The starting design is an antibody Fv modelled against a bacterial HicB-like antitoxin domain-containing protein. Its first two heavy-chain loops sit mainly on a helical face of the target, while CDR-H3 and the light chain cover the strands.

Target: MKFTIEVDQEIDGRWIAEILEIPGVLKYGNSQHEAIAQAEALALRVLAERIEEGEQLVEPISITFAA

Starting design: VH: QITLKESGPTLVKPTQTLTLTCTFSGFSLVLDNAQVSWIRQPPGKALEWLASIMVANEKHNNPSLKSRLTVTKDTSKNQVVLTMTNMDPVDTATYYCARGEVSFEDGLRFDIWGQGTLVTVSS VL: DIQMTQSPSSLSTSVGDRVTITCRASQDIRNYLAWYQQKPGKAPKLLIYAADNLESGVASRFSGSGSGTDFTFTISSLQPEDVATYFCQQWDYNGVTFGQGTKLEIK

Here is the predicted structure of the unmutated complex.
């Protein structure tokens, strides 16, 4: 699966990152790197939760984050 | 058809803990990446956002209510539960649960609401 | 802790009139503003999101505009069924604030 990361800086200086393919995965941080890392971590937790709830991913499972 | 319905006590005494359950159908918190929020409205006053629970158990609470709020989910029952401690007469309000959608492009909106439940806090 | 100042607090006008309601945010919120209609005893109904996007199934006489701090909600031609209270709602990643509402009545 390939996830697209969009990142931007808010007027107040905070960084925000979004995973476009997963609605609701938005995280902010004090740096671009922090915001991206937080969004990636959340996306992985979302996938883990979906697997635990019985969703079957297409095999082989491959996860890529791209900007 | 997407629906949400609030349930719980309608009368609570001061200092007691309120527990409200939002039961929903037509969507999945996990499979649809949905969020559910609790919003209240005191009689004749503005809406006040209380808390949200989102994907991967992400939670956000209104900071003005500090640690009085706990929100949890039970995905097998399609339920979200709000617990609010140390109730006071000023907490008398209609309590709503609502489904939200959020994105960087569009921000946050609450597209489907429950009917609400009036909770009165009185001796 | 973003504050929303909504005006007017009440408005009485005639069927067919153009209605304008405003919300001002205490700081820049981009286009992260929604508008809701609420009738007595009912839950709010989403009308507009992202400042100017009409929610599916909402009548085209409703519209929104603005960005940053100043936002406008418009009913192009008031209908009898539009008697309600209207609220704006902001989001700033940390929380949600609603305007205090505008009660709309027909003369």
């Amino acid at each position: 699966m390939k996830f697209t990361i969009e990142v931007d800086q808010e007027i107040d200086g905070r960084w925000i990152a979004e995973i476009l393919e997963i609605p609701g995965v938005l995280k902010y941080g004090n740096s671009q790197h922090e915001a991206i890392a937080q969004a990636e971590a959340l996306a992985l937790r979302v996938l883990a939760e979906r697997i635990e709830e019985g969703e079957q991913l297409v095999e082989p499972i491959s996860i890529t984050f791209a900007a | 058809q997407i629906t949400l319905k609030e349930s719980g006590p309608t009368l609570v005494k001061p200092t007691q803990t309120l527990t409200l359950t939002c039961t929903f159908s037509g969507f999945s918190l996990v499979l649809d990446n949905a969020q559910v929020s609790w919003i209240r409205q005191p009689p004749g006053k503005a809406l006040e956002w209380l808390a949200s629970i989102m994907v991967a158990n992400e939670k956000h609470n209104n900071p003005s209510l500090k640690s009085r709020l706990t929100v949890t989910k039970d995905t097998s029952k399609n339920q979200v539960v709000l617990t609010m401690t140390n109730m006071d007469p000023v907490d008398t309000a209609t309590y709503y649960c609502a489904r939200g959608e959020v994105s960087f492009e569009d921000g946050l909106r609450f597209d489907i609401w429950g009917q609400g439940t009036l909770v009165t806090v009185s001796s | 802790d973003i504050q929303m100042t909504q005006s007017p607090s009440s408005l009485s006008t005639s069927v067919g009139d153009r209605v304008t309601i405003t919300c001002r945010a205490s700081q820049d919120i981009r286009n992260y503003l929604a508008w809701y209609q609420q009738k007595p005893g009912k839950a709010p109904k989403l009308l507009i999101y992202a400042a100017d996007n009409l929610e599916s199934g909402v009548a085209s006489r409703f519209s929104g505009s603005g960005s940053g701090t100043d936002f406008t909600f418009t009913i192009s031609s008031l209908q009898p069924e539009d008697v309600a209270t209207y609220f704006c709602q902001q989001w700033d990643y940390n929380g949600v604030t609603f305007g205090q509402g505008t009660k709309l009545e027909i003369k």

Numbering is sequential along each chain, and residues marked heavy or light are the binder's. On the helical face, heavy V30 rests against target E49, R50 and E53, and heavy E58 forms salt bridges with target R45 and the strand residue K27. Over the strands, heavy F104 lies on target D8, I16 and E18, and light R30 pairs with target D8 and E10.

All structures and outcomes here are computed, and none is confirmed by experiment. Each variant is built on and compared with the reference, the best design up to that point.

## Variant 1: light W91->V

With light W91->V, predicted binding drops. The tryptophan only grazes target L26, and the valine holds no steady contact. Nearby, light Y93 gains contact with target R14 but loses its hold on E10 and I16, suggesting that the large ring helps position the loop.

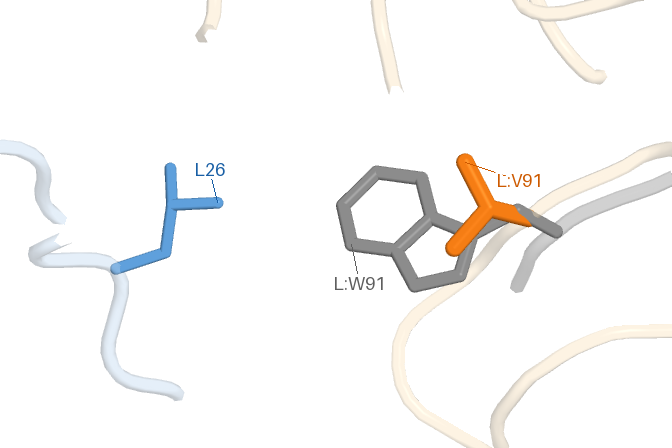
Light W91->V beside target L26, with the old side chain gray, the new one orange and target residues blue. The close-ups each come from a single predicted structure, whose polar contacts are dashed; only those that persist from model to model count as bonds in the text.

## Variant 2: heavy N33->G

Heavy N33->G is predicted to bind better than the reference and is carried forward. The asparagine lies against target I22 and P23, whereas glycine only brushes P23 and G24. Heavy M54 now reaches target G24, so the benefit may come from how the neighboring loops settle.

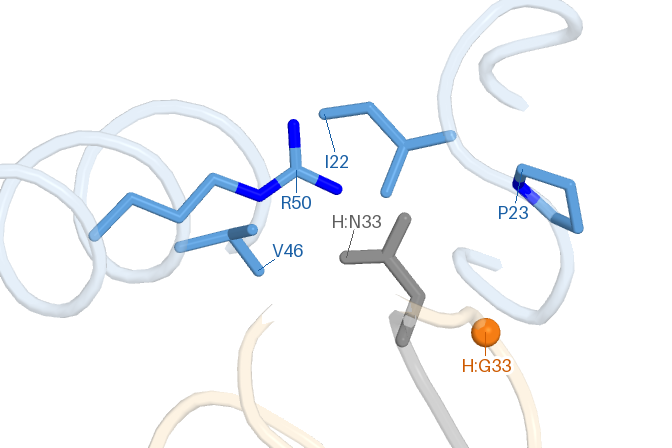
Heavy N33->G with target I22, P23, V46 and R50.

## Variant 3: heavy E58->I

Against the reference, heavy E58->I is expected to lose heavily on binding. Isoleucine keeps the contact with target L42 but cannot form the salt bridges to K27 and R45, and CDR-H3 loses contacts too. A negative charge probably matters between these two basic residues.

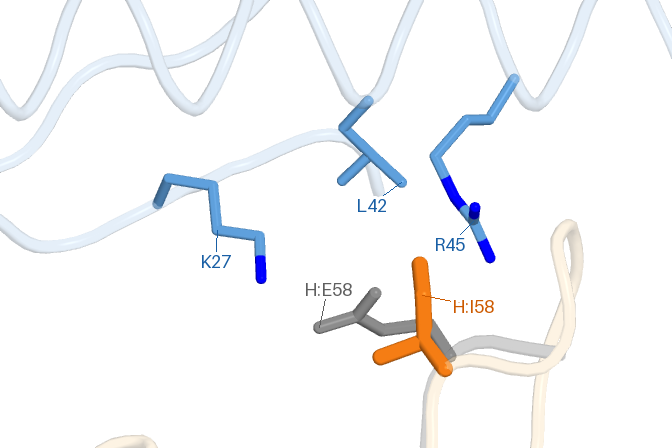
Heavy E58->I with target K27, L42 and R45.

## Variant 4: heavy V55->K and light N94->G

Combining heavy V55->K with light N94->G lowers modelled binding. Lysine keeps the valine's contact with target V46 and adds I22 and a hydrogen bond to the P23 backbone, while glycine gives up a faint touch on target R14. Heavy V30 and heavy L31 lose their backbone hydrogen bonds to target R50, a plausible cost that cannot be assigned to either substitution alone.

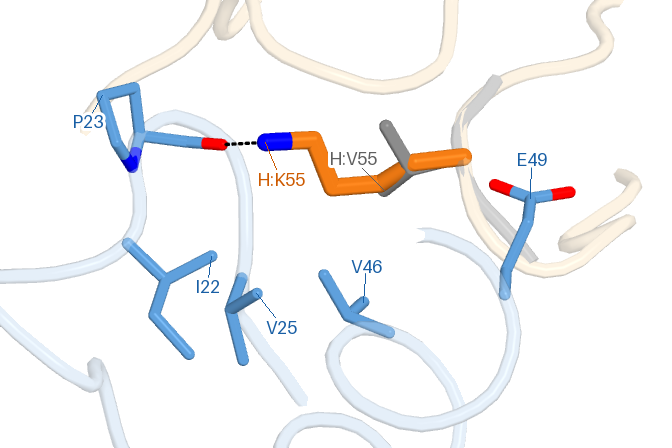
Heavy V55->K with target I22, P23 and V46.

## Variant 5: heavy A56->L and light D92->N

Heavy A56->L with light D92->N is predicted to make a far poorer binder. In the reference, the alanine fits against target R45 and V46 with a backbone hydrogen bond to E49, and the aspartate skims target R14. The variant cannot be placed reliably on the target, so there are no new contacts to explain the loss.

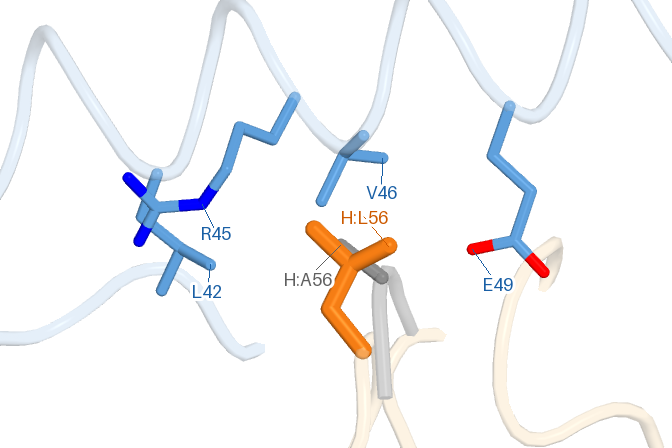
Heavy A56->L with target L42, R45, V46 and E49.

## Variant 6: heavy L31->F

Heavy L31->F wins on predicted binding and joins the reference. Leucine contacts only target R50, including through a backbone hydrogen bond, whereas phenylalanine lies across both R50 and E53. Long charged side chains have nonpolar stems, and a flat ring may cover these more fully.

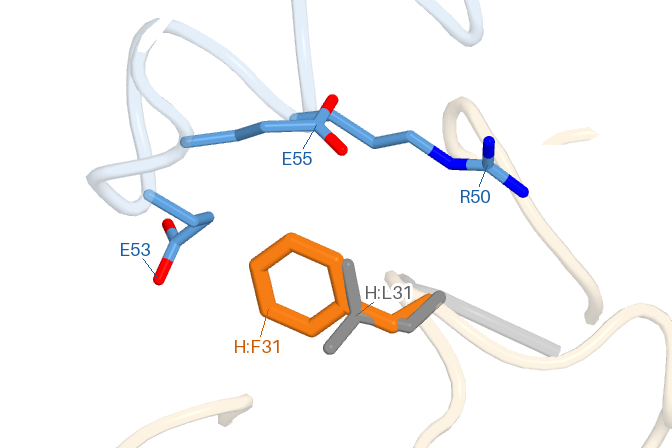
Heavy L31->F with target R50, E53 and E55.

## Variant 7: heavy G33->F

With heavy G33->F, computed binding falls. The ring presses on target I22 and P23, where glycine makes little contact, and several contacts form elsewhere. However, heavy V30 loses its backbone hydrogen bond to target R50, which may outweigh those additions.

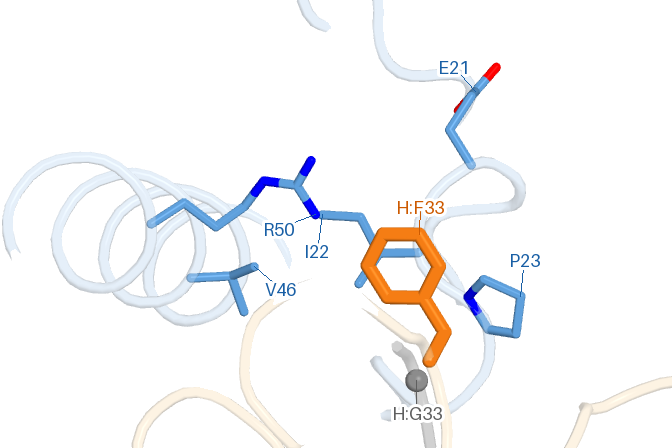
Heavy G33->F with target I22, P23 and R50.

## Variant 8: heavy G33->H

Heavy G33->H is expected to bind on par with the reference, so glycine stays. Histidine makes firmer contact with target P23, and the bond between heavy V30 and target R50 survives. Size alone therefore does not seem to decide what suits this position.

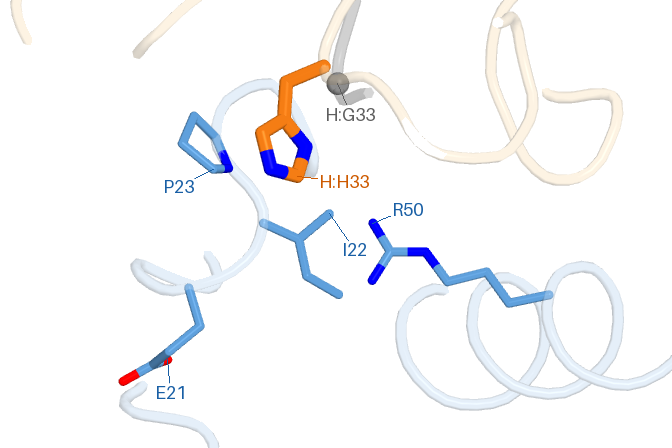
Heavy G33->H with target E21, I22, P23 and R50.

## Variant 9: heavy V30->Y

Heavy V30->Y loses by a wide margin on predicted binding. Tyrosine still meets target E49 and E53 and keeps the backbone hydrogen bond to R50, but no longer nestles against that arginine. Heavy F31 also loses target E53, suggesting that the added ring disturbs the fit of both positions.

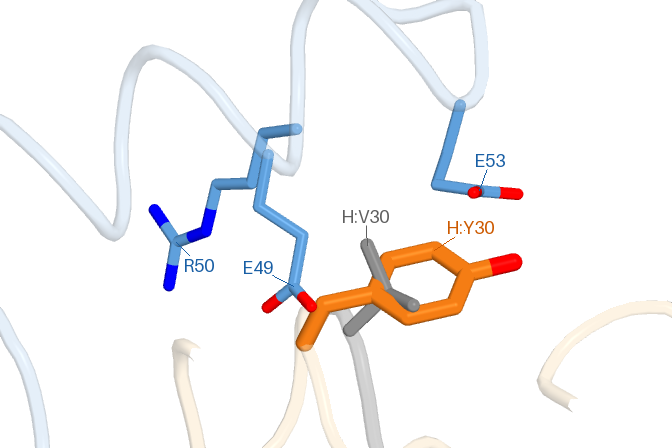
Heavy V30->Y with target E49, R50 and E53.

## Variant 10: light Y93->N

With light Y93->N, modelled binding holds steady and the reference stands. Tyrosine rests on target Y28, while asparagine hydrogen-bonds to it and also reaches E10 and R14. The extra contacts bring no evident gain, but the ring appears dispensable.

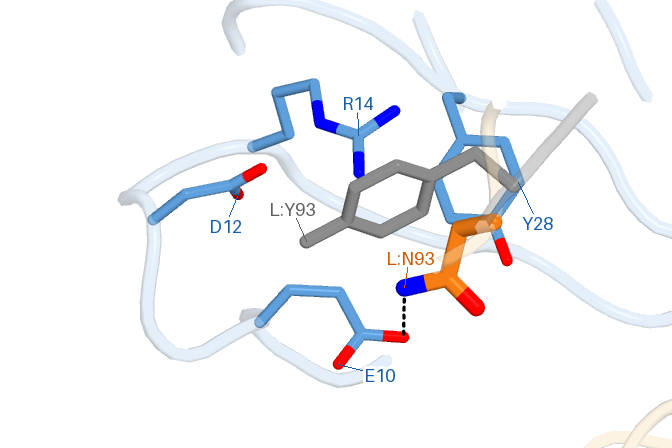
Light Y93->N with target E10, R14 and Y28.

## Variant 11: heavy L29->Y and heavy V30->R

Heavy L29->Y with heavy V30->R is predicted to bind far worse than the reference. Tyrosine loses the leucine's slight touch on target E49. Arginine forms a salt bridge with target E53 but gives up the valine's contacts with E49 and R50, and heavy F31 comes away from the helix. One new charge pair seems a poor trade for that fit, though the substitutions are not separated.

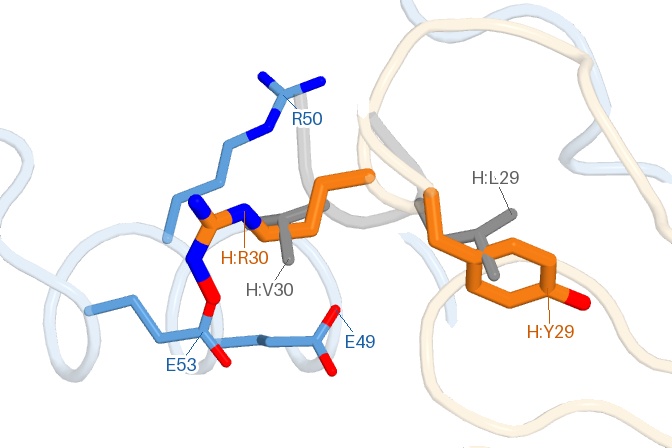
Heavy V30->R and heavy L29->Y with target E49, R50 and E53.

## Variant 12: heavy F31->Y

Heavy F31->Y ties on predicted binding and is not kept. Tyrosine stays on target R50, makes a backbone hydrogen bond to it, and exchanges contact with E53 for E55. Either aromatic ring appears to serve.

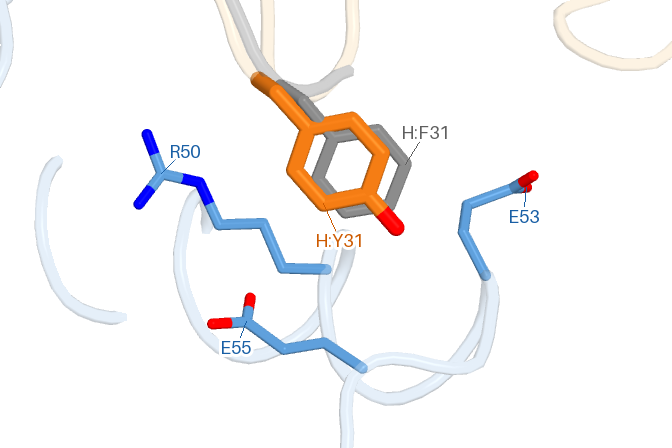
Heavy F31->Y with target R50, E53 and E55.

## Variant 13: heavy V30->D and heavy F31->Q

With heavy V30->D and heavy F31->Q, computed binding drops sharply. Aspartate puts a negative charge where valine lay beside target E49 and E53, and glutamine replaces the ring's cover of R50 and E53 with glancing contacts on R50 and E55. Repulsion and lost packing may both contribute, despite new light-chain contacts.

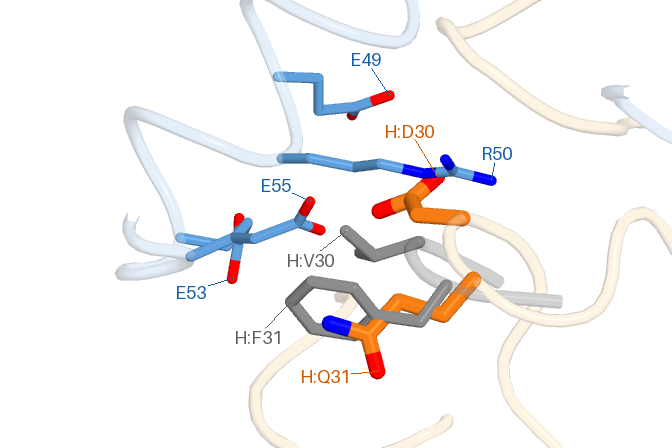
Heavy V30->D and heavy F31->Q with target E49, R50, E53 and E55.

## Variant 14: heavy V30->W

Heavy V30->W is expected to make a weaker binder than the reference. Tryptophan retains the valine's contacts with target E49, R50 and E53, and CDR-L3 gains some, but heavy F31 loses target E53 and light R30 loses its salt bridge to target D8. As with tyrosine, a ring here seems to unsettle its neighbor.

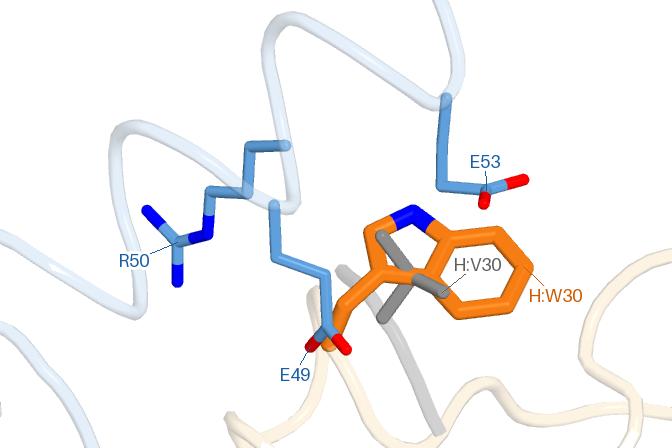
Heavy V30->W with target E49, R50 and E53.

## Variant 15: heavy V102->S and light R30->N

Heavy V102->S with light R30->N draws level on modelled binding, leaving the reference unchanged. Serine keeps only a trace of the valine's contact with target G24 and none with L26, and asparagine forfeits salt bridges to target D8 and E10. The contacts do not explain why these losses cost so little.

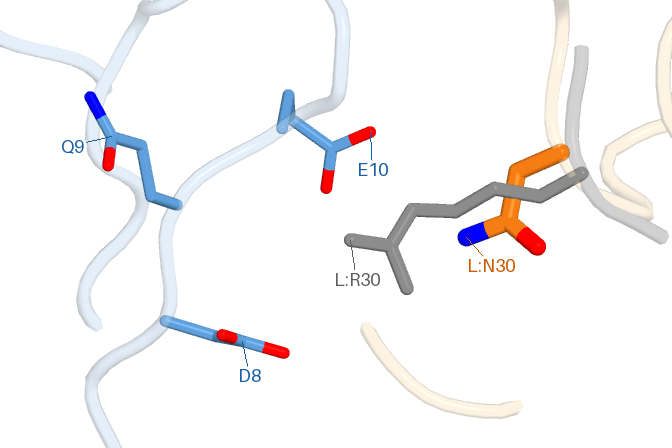
Light R30->N with target D8, Q9 and E10.

## Variant 16: heavy F104->K and light Y93->E

With heavy F104->K and light Y93->E, predicted binding rises, and both are carried forward. Lysine preserves the phenylalanine's contacts with target D8, I16 and E18 while adding salt bridges to E6 and D8. Glutamate stays on target Y28, like the tyrosine, and pairs with R14. Each appears to match a local charge without sacrificing packing, but their separate contributions are unknown.

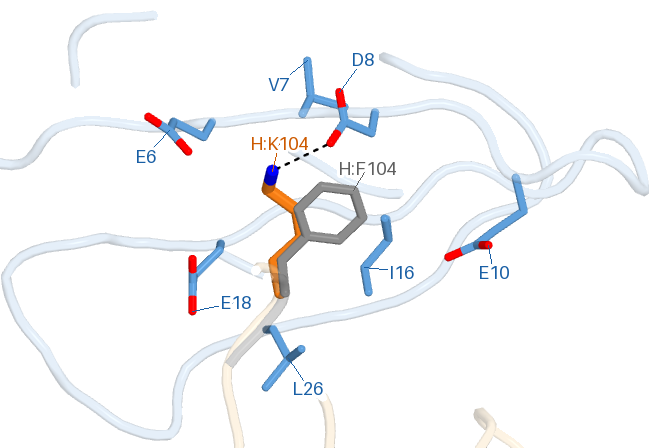
Heavy F104->K with target E6, D8, I16 and E18.

## Variant 17: heavy A56->E and heavy E58->D

Heavy A56->E with heavy E58->D is predicted to bind about as well as the reference, and neither is kept. The new glutamate trades the alanine's packing on target R45 and V46 for a backbone hydrogen bond to E49. The shorter aspartate holds target K27 and L42 but loses R45. New contacts from heavy V55 to target R45 and E49 may compensate.

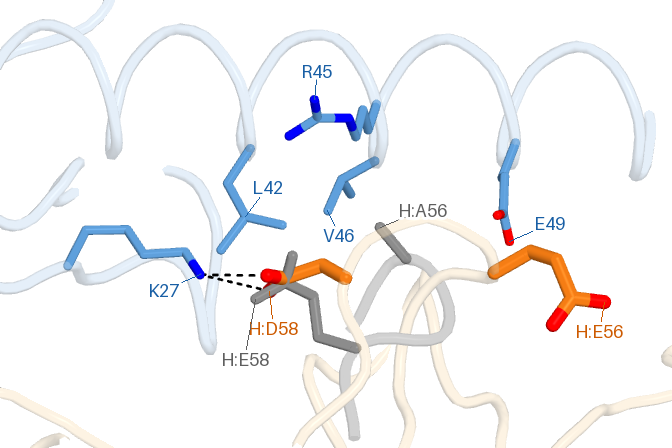
Heavy E58->D and heavy A56->E with target K27, L42, R45, V46 and E49.

## Variant 18: light D28->E

Light D28->E is expected to tie on binding, so aspartate stays. Both acids lean on target I11, and the extra length finds no new partner.

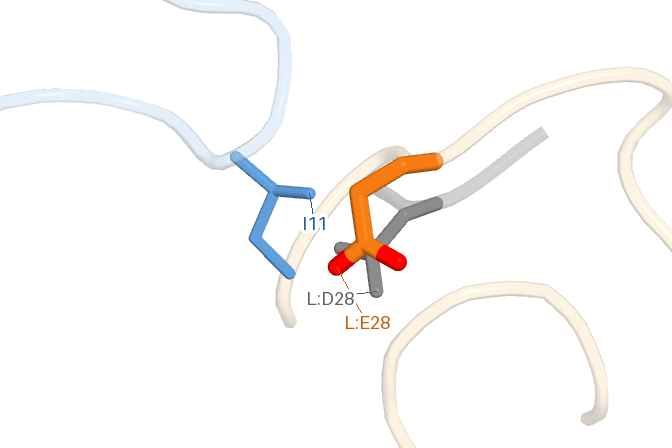
Light D28->E with target I11.

## The best design and what the target favors

Variant 16 is the best overall and is predicted to bind far better than the start. It carries heavy L31->F, heavy N33->G, heavy F104->K and light Y93->E.

Final design: VH: QITLKESGPTLVKPTQTLTLTCTFSGFSLVFDGAQVSWIRQPPGKALEWLASIMVANEKHNNPSLKSRLTVTKDTSKNQVVLTMTNMDPVDTATYYCARGEVSKEDGLRFDIWGQGTLVTVSS VL: DIQMTQSPSSLSTSVGDRVTITCRASQDIRNYLAWYQQKPGKAPKLLIYAADNLESGVASRFSGSGSGTDFTFTISSLQPEDVATYFCQQWDENGVTFGQGTKLEIK

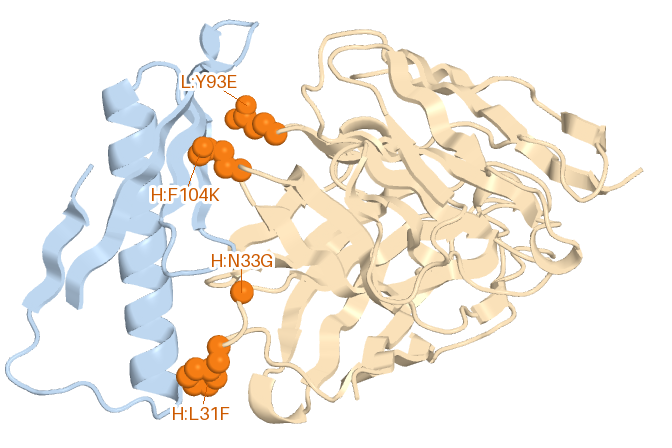
The final complex, with the target pale blue, the binder pale orange and side chains that differ from the start as orange spheres.

On the helical face, the predictions favor a compact valine at heavy 30 and an aromatic ring at heavy 31, together covering target E49, R50 and E53. At heavy 33, glycine or histidine is preferred to asparagine or phenylalanine. Heavy V55 and heavy A56 supply small nonpolar contacts around target V46, and heavy 58 is best kept acidic, facing target K27 and R45.

Over the strands, they favor complementary charges, tested only as a pair: lysine at heavy 104 for target E6 and D8, and glutamate at light 93 for target R14. Tryptophan is preferred to valine at light 91, while light 28 accepts either acid.

The predictions argue against large rings at heavy 30 and against removing the charge at heavy 58. Charged residues at heavy 30, lysine at heavy 55 and leucine at heavy 56 also look unfavorable, though each appears only alongside another substitution.